Minibinder variants against phosphate propanoyltransferase

The target is phosphate propanoyltransferase from Eubacteriales Family XIII. Incertae Sedis. Its site combines loops rich in glycine and proline with strand histidines and several charged side chains.

Target sequence: MATLDVNVEVSARHVHLSQEDIEKLFGAGYELKVKKEIAGGFVAEERLTITGPKRSMERVAILGPARKGTQIELAATDARSLGVDAPIRLSGDLAGTPGIKLTAENGNSVETEAGCIVAQRHVHLSEEDAAKLGVEQNQNVDLKIDTGKKRALVFGDVIVRIGGPVSVVHLDTDEGNAACTGRACVGTVIAE

Starting minibinder, 86 residues: GKEELEKIAEKLLRKVVKYSGGDPGYLGHYFAKHEAENLPLEERKIFLEALKKLAEKYKKEEDKKYALIYMIKAAQMAVKKKKAAQ

This is the structural model for those sequences.
């Protein structure tokens, strides 16, 4: 049994857009405006309303740059509220997932054919950290979180994603709230 | 130098392709961003040109071509970035 302490970050619901959908929403040749740079891209200035069968959610963040396919990442609570049956998937695994209506602040909209997922919780591990843990790509590990707030727990089904210069766990807001993480904390990855 | 940065760019491309599983958005951007931001501004432009050179070299290799799209965008953002004290 090997362990490693890793930074844990919580991400709220957000949308990655294809260039095709950016152009439908904002016009031909449009480039999203950078509000804040992040590890895997940027948070855009533009925001979206997403509308499911039951209700809408306003001012949902867009992450850029454009991706191959439009992806709507939801917590399970978000999906329930919207009335969308979003399966648990790794980013980019969108085939057969439900679509949703996206509306820009200018009033333009697009209905996607797919893209709604609940992101599978995962840990990005540098090659060095993966070697320390003795783990392989796509291996399941556990994550222990204890922030001292009487919500200590161990998450199973944390998928290892090797690569990247810095190791980090990504959780959604349901997962963060269950463990009382705040926006970030330190967790212990447990292999085996 | 230019030759060193070209070797670094190719090494990073290989890692992105190796680990991305066909969806290079996160890793393509992150590897290129991390590398470029740790370089002086002049070398960021050299790194960006190295990535563009790889894109021409690998224009018929779909996985590498696609990864380089994200890597180039990240490097372009790093080239445009200016420090407040300058």
């Amino acid at each position: 049994m090997a362990t490693l302490d890793v930074n844990v970050e919580v991400s709220a619901r957000h949308v990655h857009l294809s260039q095709e959908d950016i152009e439908k929403l904002f016009g031909a040749g449009y480039e999203l405006k950078v509000k804040k740079e992040i590890a895997g891209g940027f948070v855009a200035e533009e925001r979206l309303t997403i509308t499911g069968p039951k209700r809408s959610m306003e001012r949902v963040a867009i992450l850029g740059p454009a991706r191959k396919g439009t992806q709507i990442e939801l917590a399970a609570t978000d999906a329930r509220s919207l009335g969308v049956d979003a399966p648990i998937r790794l980013s980019g695994d969108l085939a057969g997932t439900p679509g949703i209506k996206l509306t820009a602040e200018n009033g333009n909209s697009v209905e996607t054919e797919a893209g709604c997922i609940v992101a599978q919780r995962h840990v990005h591990l540098s090659e060095e950290d993966a070697a320390k843990l003795g783990v392989e790509q796509n291996q399941n590990v556990d994550l222990k979180i204890d922030t001292g707030k009487k919500r200590a727990l161990v998450f199973g089904d944390v998928i290892v994603r090797i690569g990247g210069p810095v190791s980090v766990v990504h959780l959604d807001t349901d997962e963060g709230n269950a463990a009382c993480t705040g926006r970030a904390c330190v967790g212990t990855v447990i292999a085996e | 130098g230019k030759e060193e940065l070209e070797k670094i760019a190719e090494k990073l491309l290989r890692k992105v392709v190796k680990y991305s599983g066909g969806d290079p958005g996160y890793l393509g951007h992150y590897f290129a961003k991390h590398e470029a931001e740790n370089l002086p501004l002049e070398e960021r432009k050299i790194f960006l040109e190295a990535l563009k050179k790889l894109a021409e070299k690998y224009k018929k290799e779909e996985d590498k071509k696609y990864a380089l799209i994200y890597m180039i965008k990240a490097a372009q953002m790093a080239v445009k970035k200016k420090k407040a004290a300058q």

The binder meets this site with helices 1, 2 and 4. All structures and binding outcomes here come from computation, not experiment. Each candidate is made from the current lead, initially the starting design. Residues belong to the binder unless marked as the target's.

1. Problem: Compared with the current lead, does the Lys73Phe version have improved binding?

Solution: Yes, predicted binding improves greatly. On helix 4, lysine touches only target Pro65, whereas phenylalanine also reaches target Val34, Glu37, Gly41 and Phe42. The ring probably suits this largely nonpolar patch. Elsewhere, Asp23 gains a salt bridge to target Arg67, while Lys15 loses one to target Glu127. Phe73 is carried forward.

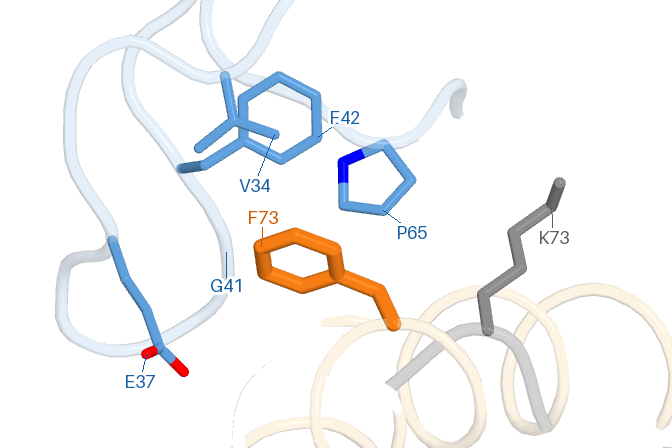
Lys73Phe, old side chain gray and new orange, with target Val34, Phe42 and Pro65 in blue. In every panel, a dashed line is a polar contact in that particular model; the text counts only contacts that most of the models share.

2. Problem: Is the Tyr19Phe, Gly21Tyr and Tyr26Arg variant an improvement or a regression?

Solution: Neither; predicted binding is on par. Position 19 in helix 1 loses its hydrogen bond to target Glu127, loop residue Tyr21 meets target Gln137, and Arg26 in helix 2 adds a hydrogen bond to target His124. Gains and losses may cancel, and the current lead stays.

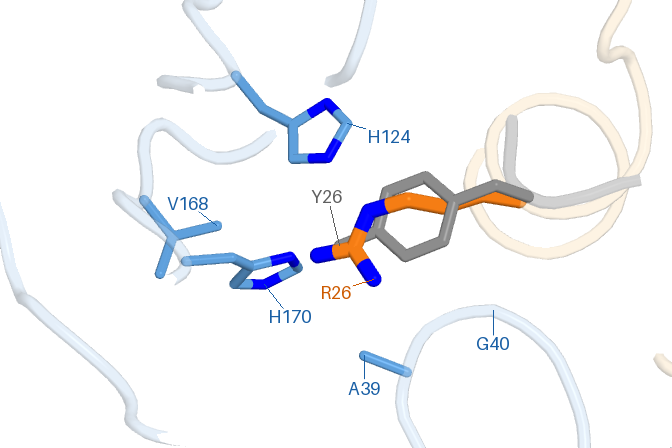
Tyr26Arg beside target Gly40, His124 and His170.

3. Problem: If His29Gln is made, is the result a stronger or weaker binder?

Solution: Much weaker, by prediction. His29 on helix 2 lies along the target's Ala39 to Gly41 loop and hydrogen-bonds to target Glu37. Glutamine bonds to the loop backbone but loses target Glu37 and Ala39, and Asp23 loses its polar links. Backbone bonds apparently cannot replace the ring's fit.

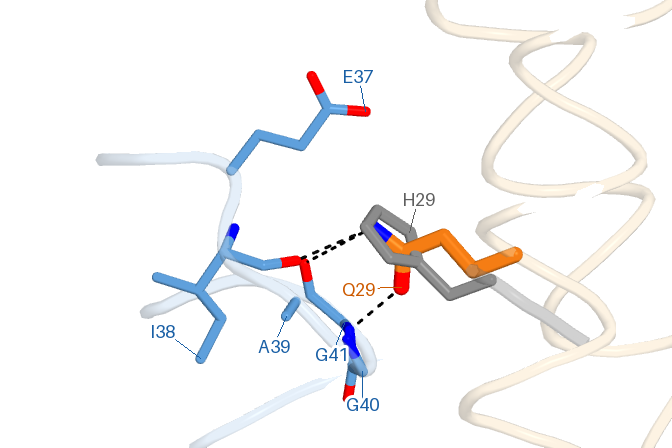
His29Gln with target Glu37 through Gly41.

4. Problem: Does Lys15His leave affinity intact?

Solution: Yes, predicted affinity is intact. Lys15 has no stable partner in the current lead, while histidine hydrogen-bonds to the backbone of target Gly163. The added contact brings no evident benefit, and the edit is not kept.

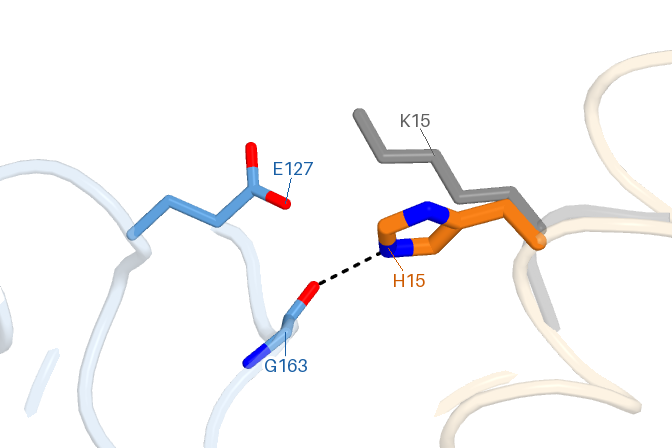
Lys15His near target Glu127 and Gly163.

5. Problem: Do Tyr26Phe, Tyr30Gln and Phe31Asp improve on the current lead?

Solution: Yes, modelled binding improves. On helix 2, Phe26 gives up a hydrogen bond to target His170 but adds contact with target Ala39. Gln30 keeps tyrosine's partners, and Asp31 only grazes target Gly164 and Pro165. Lys15 regains its salt bridge and Leu27 meets target Gly163, so the benefit may be indirect. No single edit can be credited, and all three are carried forward.

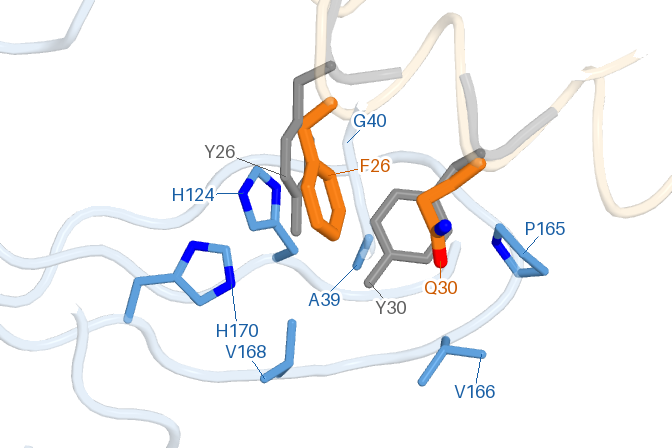
Tyr26Phe and Tyr30Gln with target Ala39, Pro165 and His170.

6. Problem: Are Lys15Asn, Ser20Trp and Tyr66Glu together an improvement or a regression?

Solution: A large predicted regression. Asn15 loses the salt bridge to target Glu127. On helix 4, Glu66 trades packing against target Arg67 and Lys68 for a backbone hydrogen bond, and Glu62 loses its bridge to that lysine. These losses seem to outweigh Trp20's new contact with target His124.

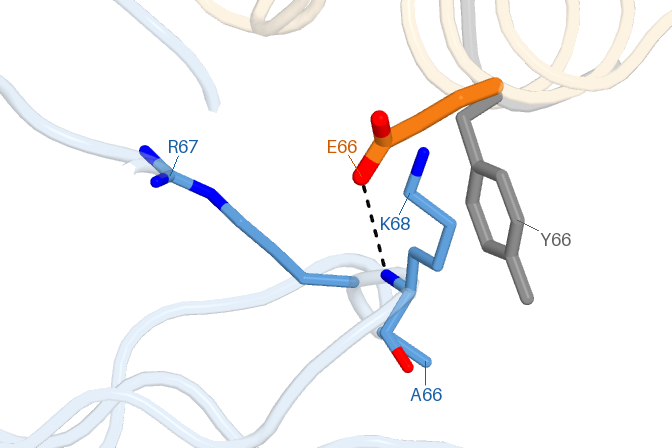
Tyr66Glu beside target Ala66, Arg67 and Lys68.

7. Problem: With Gly25Thr, His29Gln and Tyr66Trp, is the binder stronger or weaker?

Solution: Much weaker in the model. Thr25 on helix 2 reaches target Arg67, and Trp66 keeps tyrosine's partners, but Gln29 again loses target Glu37. Since His29Gln is harmful alone, it is the likeliest cause.

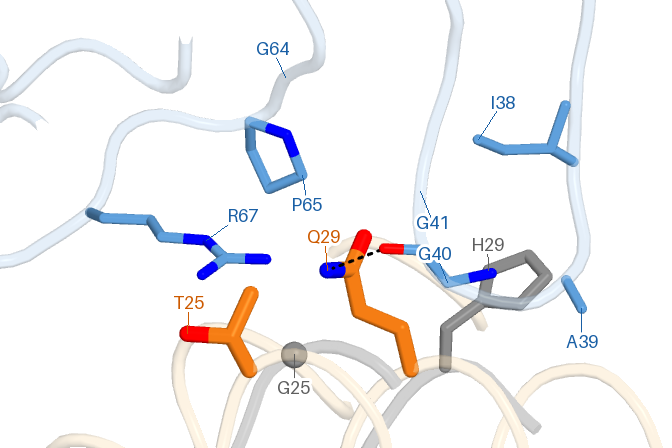
His29Gln and Gly25Thr with target Gly40, Pro65 and Arg67.

8. Problem: Does Tyr70Val leave affinity intact?

Solution: Yes, computed affinity is about the same. Tyr70 on helix 4 touches target Gly40, Gly64, Pro65 and Arg67, while valine retains only the proline and loses the hydrogen bond to its backbone. The contacts do not explain this tolerance. The current lead stays.

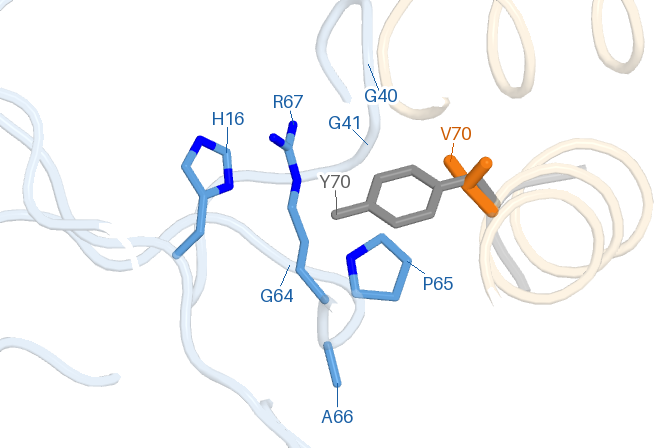
Tyr70Val among target Gly40, Gly64, Pro65 and Arg67.

9. Problem: Does the Gly21Arg, His29Glu and Gln30Ile version have improved binding?

Solution: No, predicted binding declines sharply. Arg21 hardly reaches the target, and Ile30 keeps glutamine's partners. Glu29 holds only target Gly40, and both it and Phe73 lose target Glu37. Placing an acid near that glutamate plausibly adds repulsion to the loss of histidine's packing.

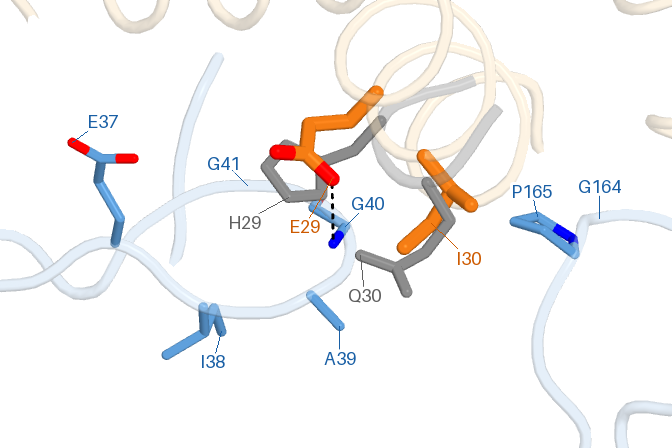
His29Glu and Gln30Ile with target Glu37, Gly40 and Pro165.

10. Problem: Is the His34Ser, Glu62Ala and Met77Leu candidate an improvement or a regression?

Solution: A predicted regression. Ser34 on helix 2 still touches target Pro165, and Leu77 on helix 4 still touches target Glu37. Ala62 cannot form the salt bridge to target Lys68, and Lys15's bridge also disappears. Lost charge pairing may contribute, though no edit is isolated.

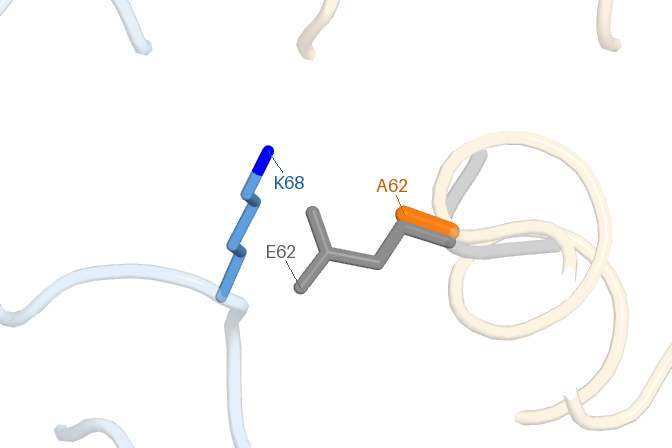
Glu62Ala beside target Lys68.

11. Problem: Would Glu62Arg, Met77Val and Lys81Met give a stronger or weaker binder?

Solution: A much weaker one is predicted. Arg62 puts a positive charge beside target Lys68 in place of a salt bridge, and Met81 drops helix 4's bridge to target Glu37, which Val77 still touches. Poorer charge matching is the likely explanation.

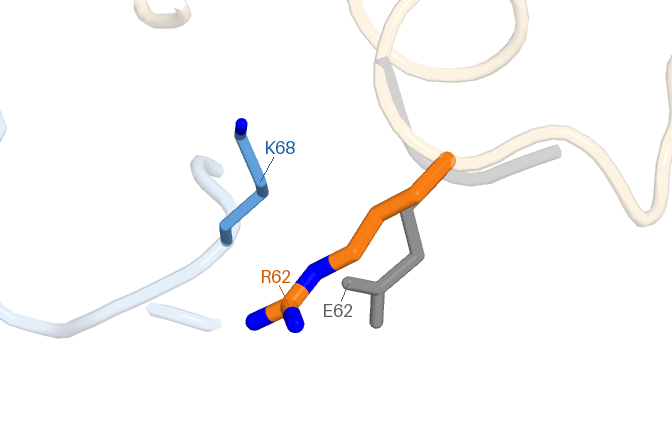
Glu62Arg beside target Lys68.

12. Problem: Do Phe26Tyr, Asp31Tyr and Glu62Thr leave affinity intact?

Solution: No, predicted affinity actually increases. Where aspartate scarcely reaches, Tyr31 lies against target Gly163, Gly164 and Pro165 and bonds to their backbone. Glycines leave the backbone exposed, which may suit a flat ring. Tyr26 keeps phenylalanine's contacts, Thr62 touches target Lys68 without a salt bridge, and Gln30 gains a hydrogen bond to target Gly40. The three edits share the credit and are carried forward.

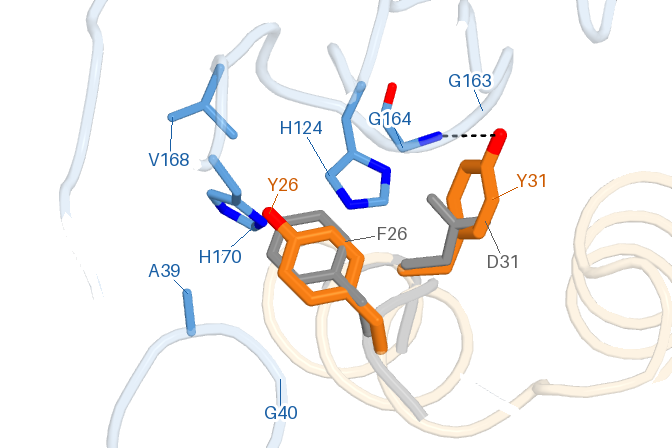
Phe26Tyr and Asp31Tyr with target His124, Gly163, Gly164 and His170.

13. Problem: Do Lys33Asn, Tyr66His and Tyr70Met improve on the current lead?

Solution: No, modelled binding declines. Position 33 on helix 2 stays marginal. His66 loses target Arg67; Met70 picks it up but loses target Gly40, Gly64 and a backbone hydrogen bond. Since valine is tolerated at 70 in an earlier lead, the smaller ring at 66 may matter more.

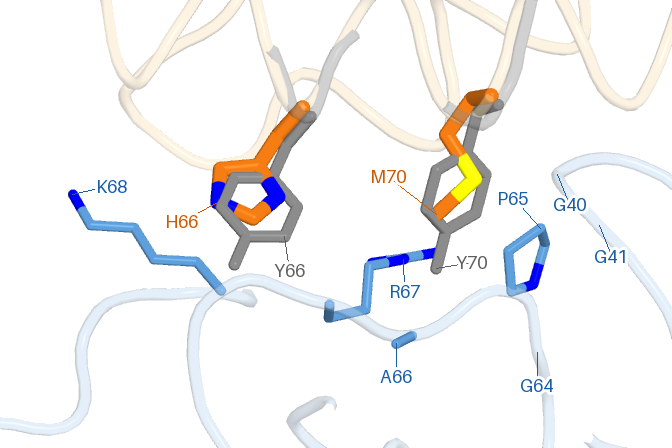
Tyr70Met and Tyr66His with target Pro65, Arg67 and Lys68.

14. Problem: Are His29Tyr, Gln30Tyr and Met77Arg an improvement or a regression?

Solution: A large computed regression. Tyr29 keeps a hydrogen bond to target Glu37, and Arg77 adds a salt bridge there, while Phe73 loses that contact. Tyr30 reaches target Val166, but neither new tyrosine bonds to the backbone of target Gly40. The bulkier rings may fit this loop poorly.

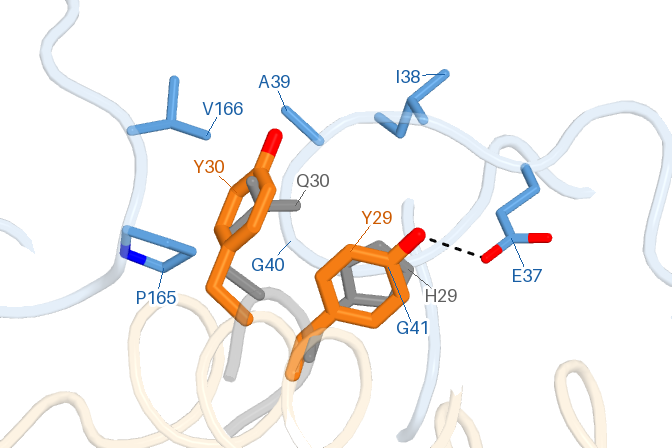
His29Tyr and Gln30Tyr with target Glu37, Gly40 and Val166.

15. Problem: If Tyr26Ser, Tyr31Thr and Tyr66Asp are made, is the binder stronger or weaker?

Solution: Much weaker, by prediction. Ser26 loses target His124 and His170, Thr31 only brushes target Pro165, and Asp66 hardly meets target Lys68. These short side chains probably leave unfilled the surfaces that the rings cover.

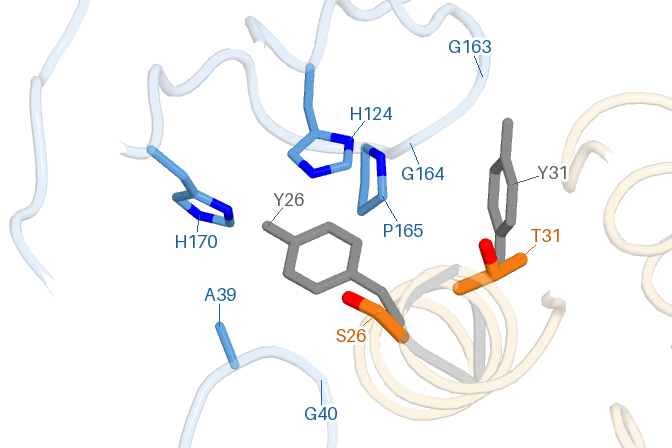
Tyr26Ser and Tyr31Thr with target His124, Pro165 and His170.

16. Problem: Do Val17Ser, Gly22Asn and Gln30Met leave affinity intact?

Solution: Yes, expected affinity holds. Position 17 on helix 1 stays out of stable contact, and loop residue Asn22 meets target Gly92. Met30 still rests against target Ala39 and Pro165 without glutamine's hydrogen bond, suggesting that the bond is dispensable. The current lead stays.

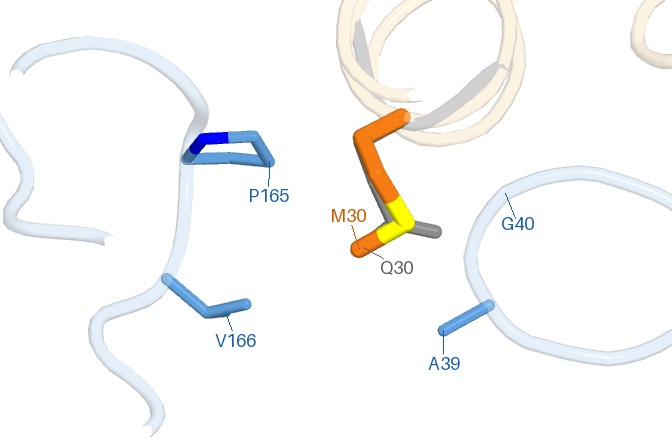
Gln30Met near target Ala39, Gly40 and Pro165.

17. Problem: Does the His29Ser, Tyr66Glu and Tyr70Asn version have improved binding?

Solution: No, predicted binding falls steeply. Ser29 retains only target Gly40, and Asn70 only target Pro65. Glu66 still touches target Arg67 and Lys68, and Asp63 gains a salt bridge to the latter, but this apparently cannot offset the thinner packing.

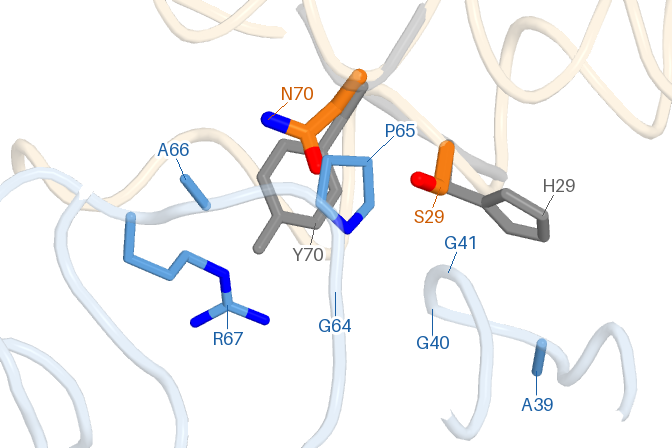
His29Ser and Tyr70Asn with target Gly40, Gly64 and Pro65.

18. Problem: Is Lys81Arg an improvement or a regression?

Solution: Neither; modelled binding is on par. Both side chains form a salt bridge to target Glu37, so either positive group seems to serve. The edit is not kept.

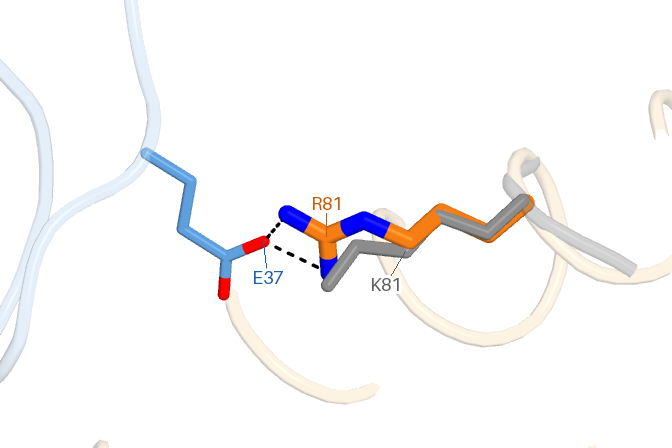
Lys81Arg beside target Glu37.

The best design overall is candidate 12, predicted to bind far better than the start, with a confidently modelled interface. Its net edits are Tyr30Gln, Phe31Tyr, Glu62Thr and Lys73Phe, position 26 having returned to tyrosine.

Final sequence: GKEELEKIAEKLLRKVVKYSGGDPGYLGHQYAKHEAENLPLEERKIFLEALKKLAEKYKKETDKKYALIYMIFAAQMAVKKKKAAQ

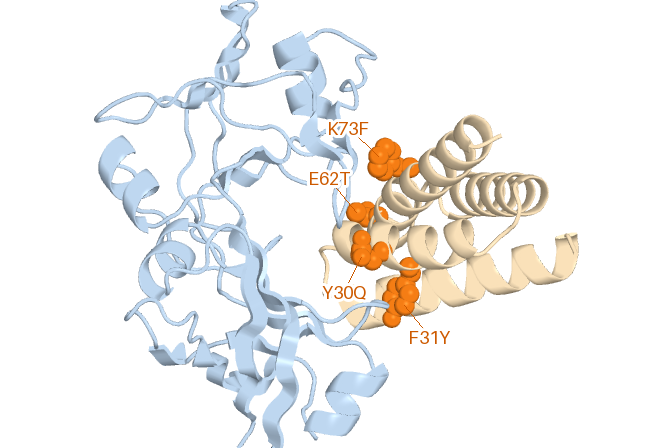
The final complex, target pale blue and binder pale orange, with side chains that differ from the start as orange spheres.

The predictions most clearly favor phenylalanine at 73, against target Val34, Phe42 and Pro65, and histidine at 29, between target Glu37 and the neighboring glycine loop. Single edits support both. Grouped edits suggest aromatic rings at 26 against the target histidines, at 31 along target Gly163 to Pro165, and at 66 against target Arg67 and Lys68. They also suggest keeping a positive side chain at 81 for target Glu37.

Lys15 and Tyr19 engage target Glu127, though each can change without a predicted cost in some candidates. There is also latitude for methionine at 30, threonine at 62 and valine at 70. The predictions disfavor every tested replacement of His29, along with candidates that shrink several rings at once or put a positive charge at 62 beside target Lys68. Overall, they favor close packing against the target's loops over simply adding hydrogen bonds or salt bridges.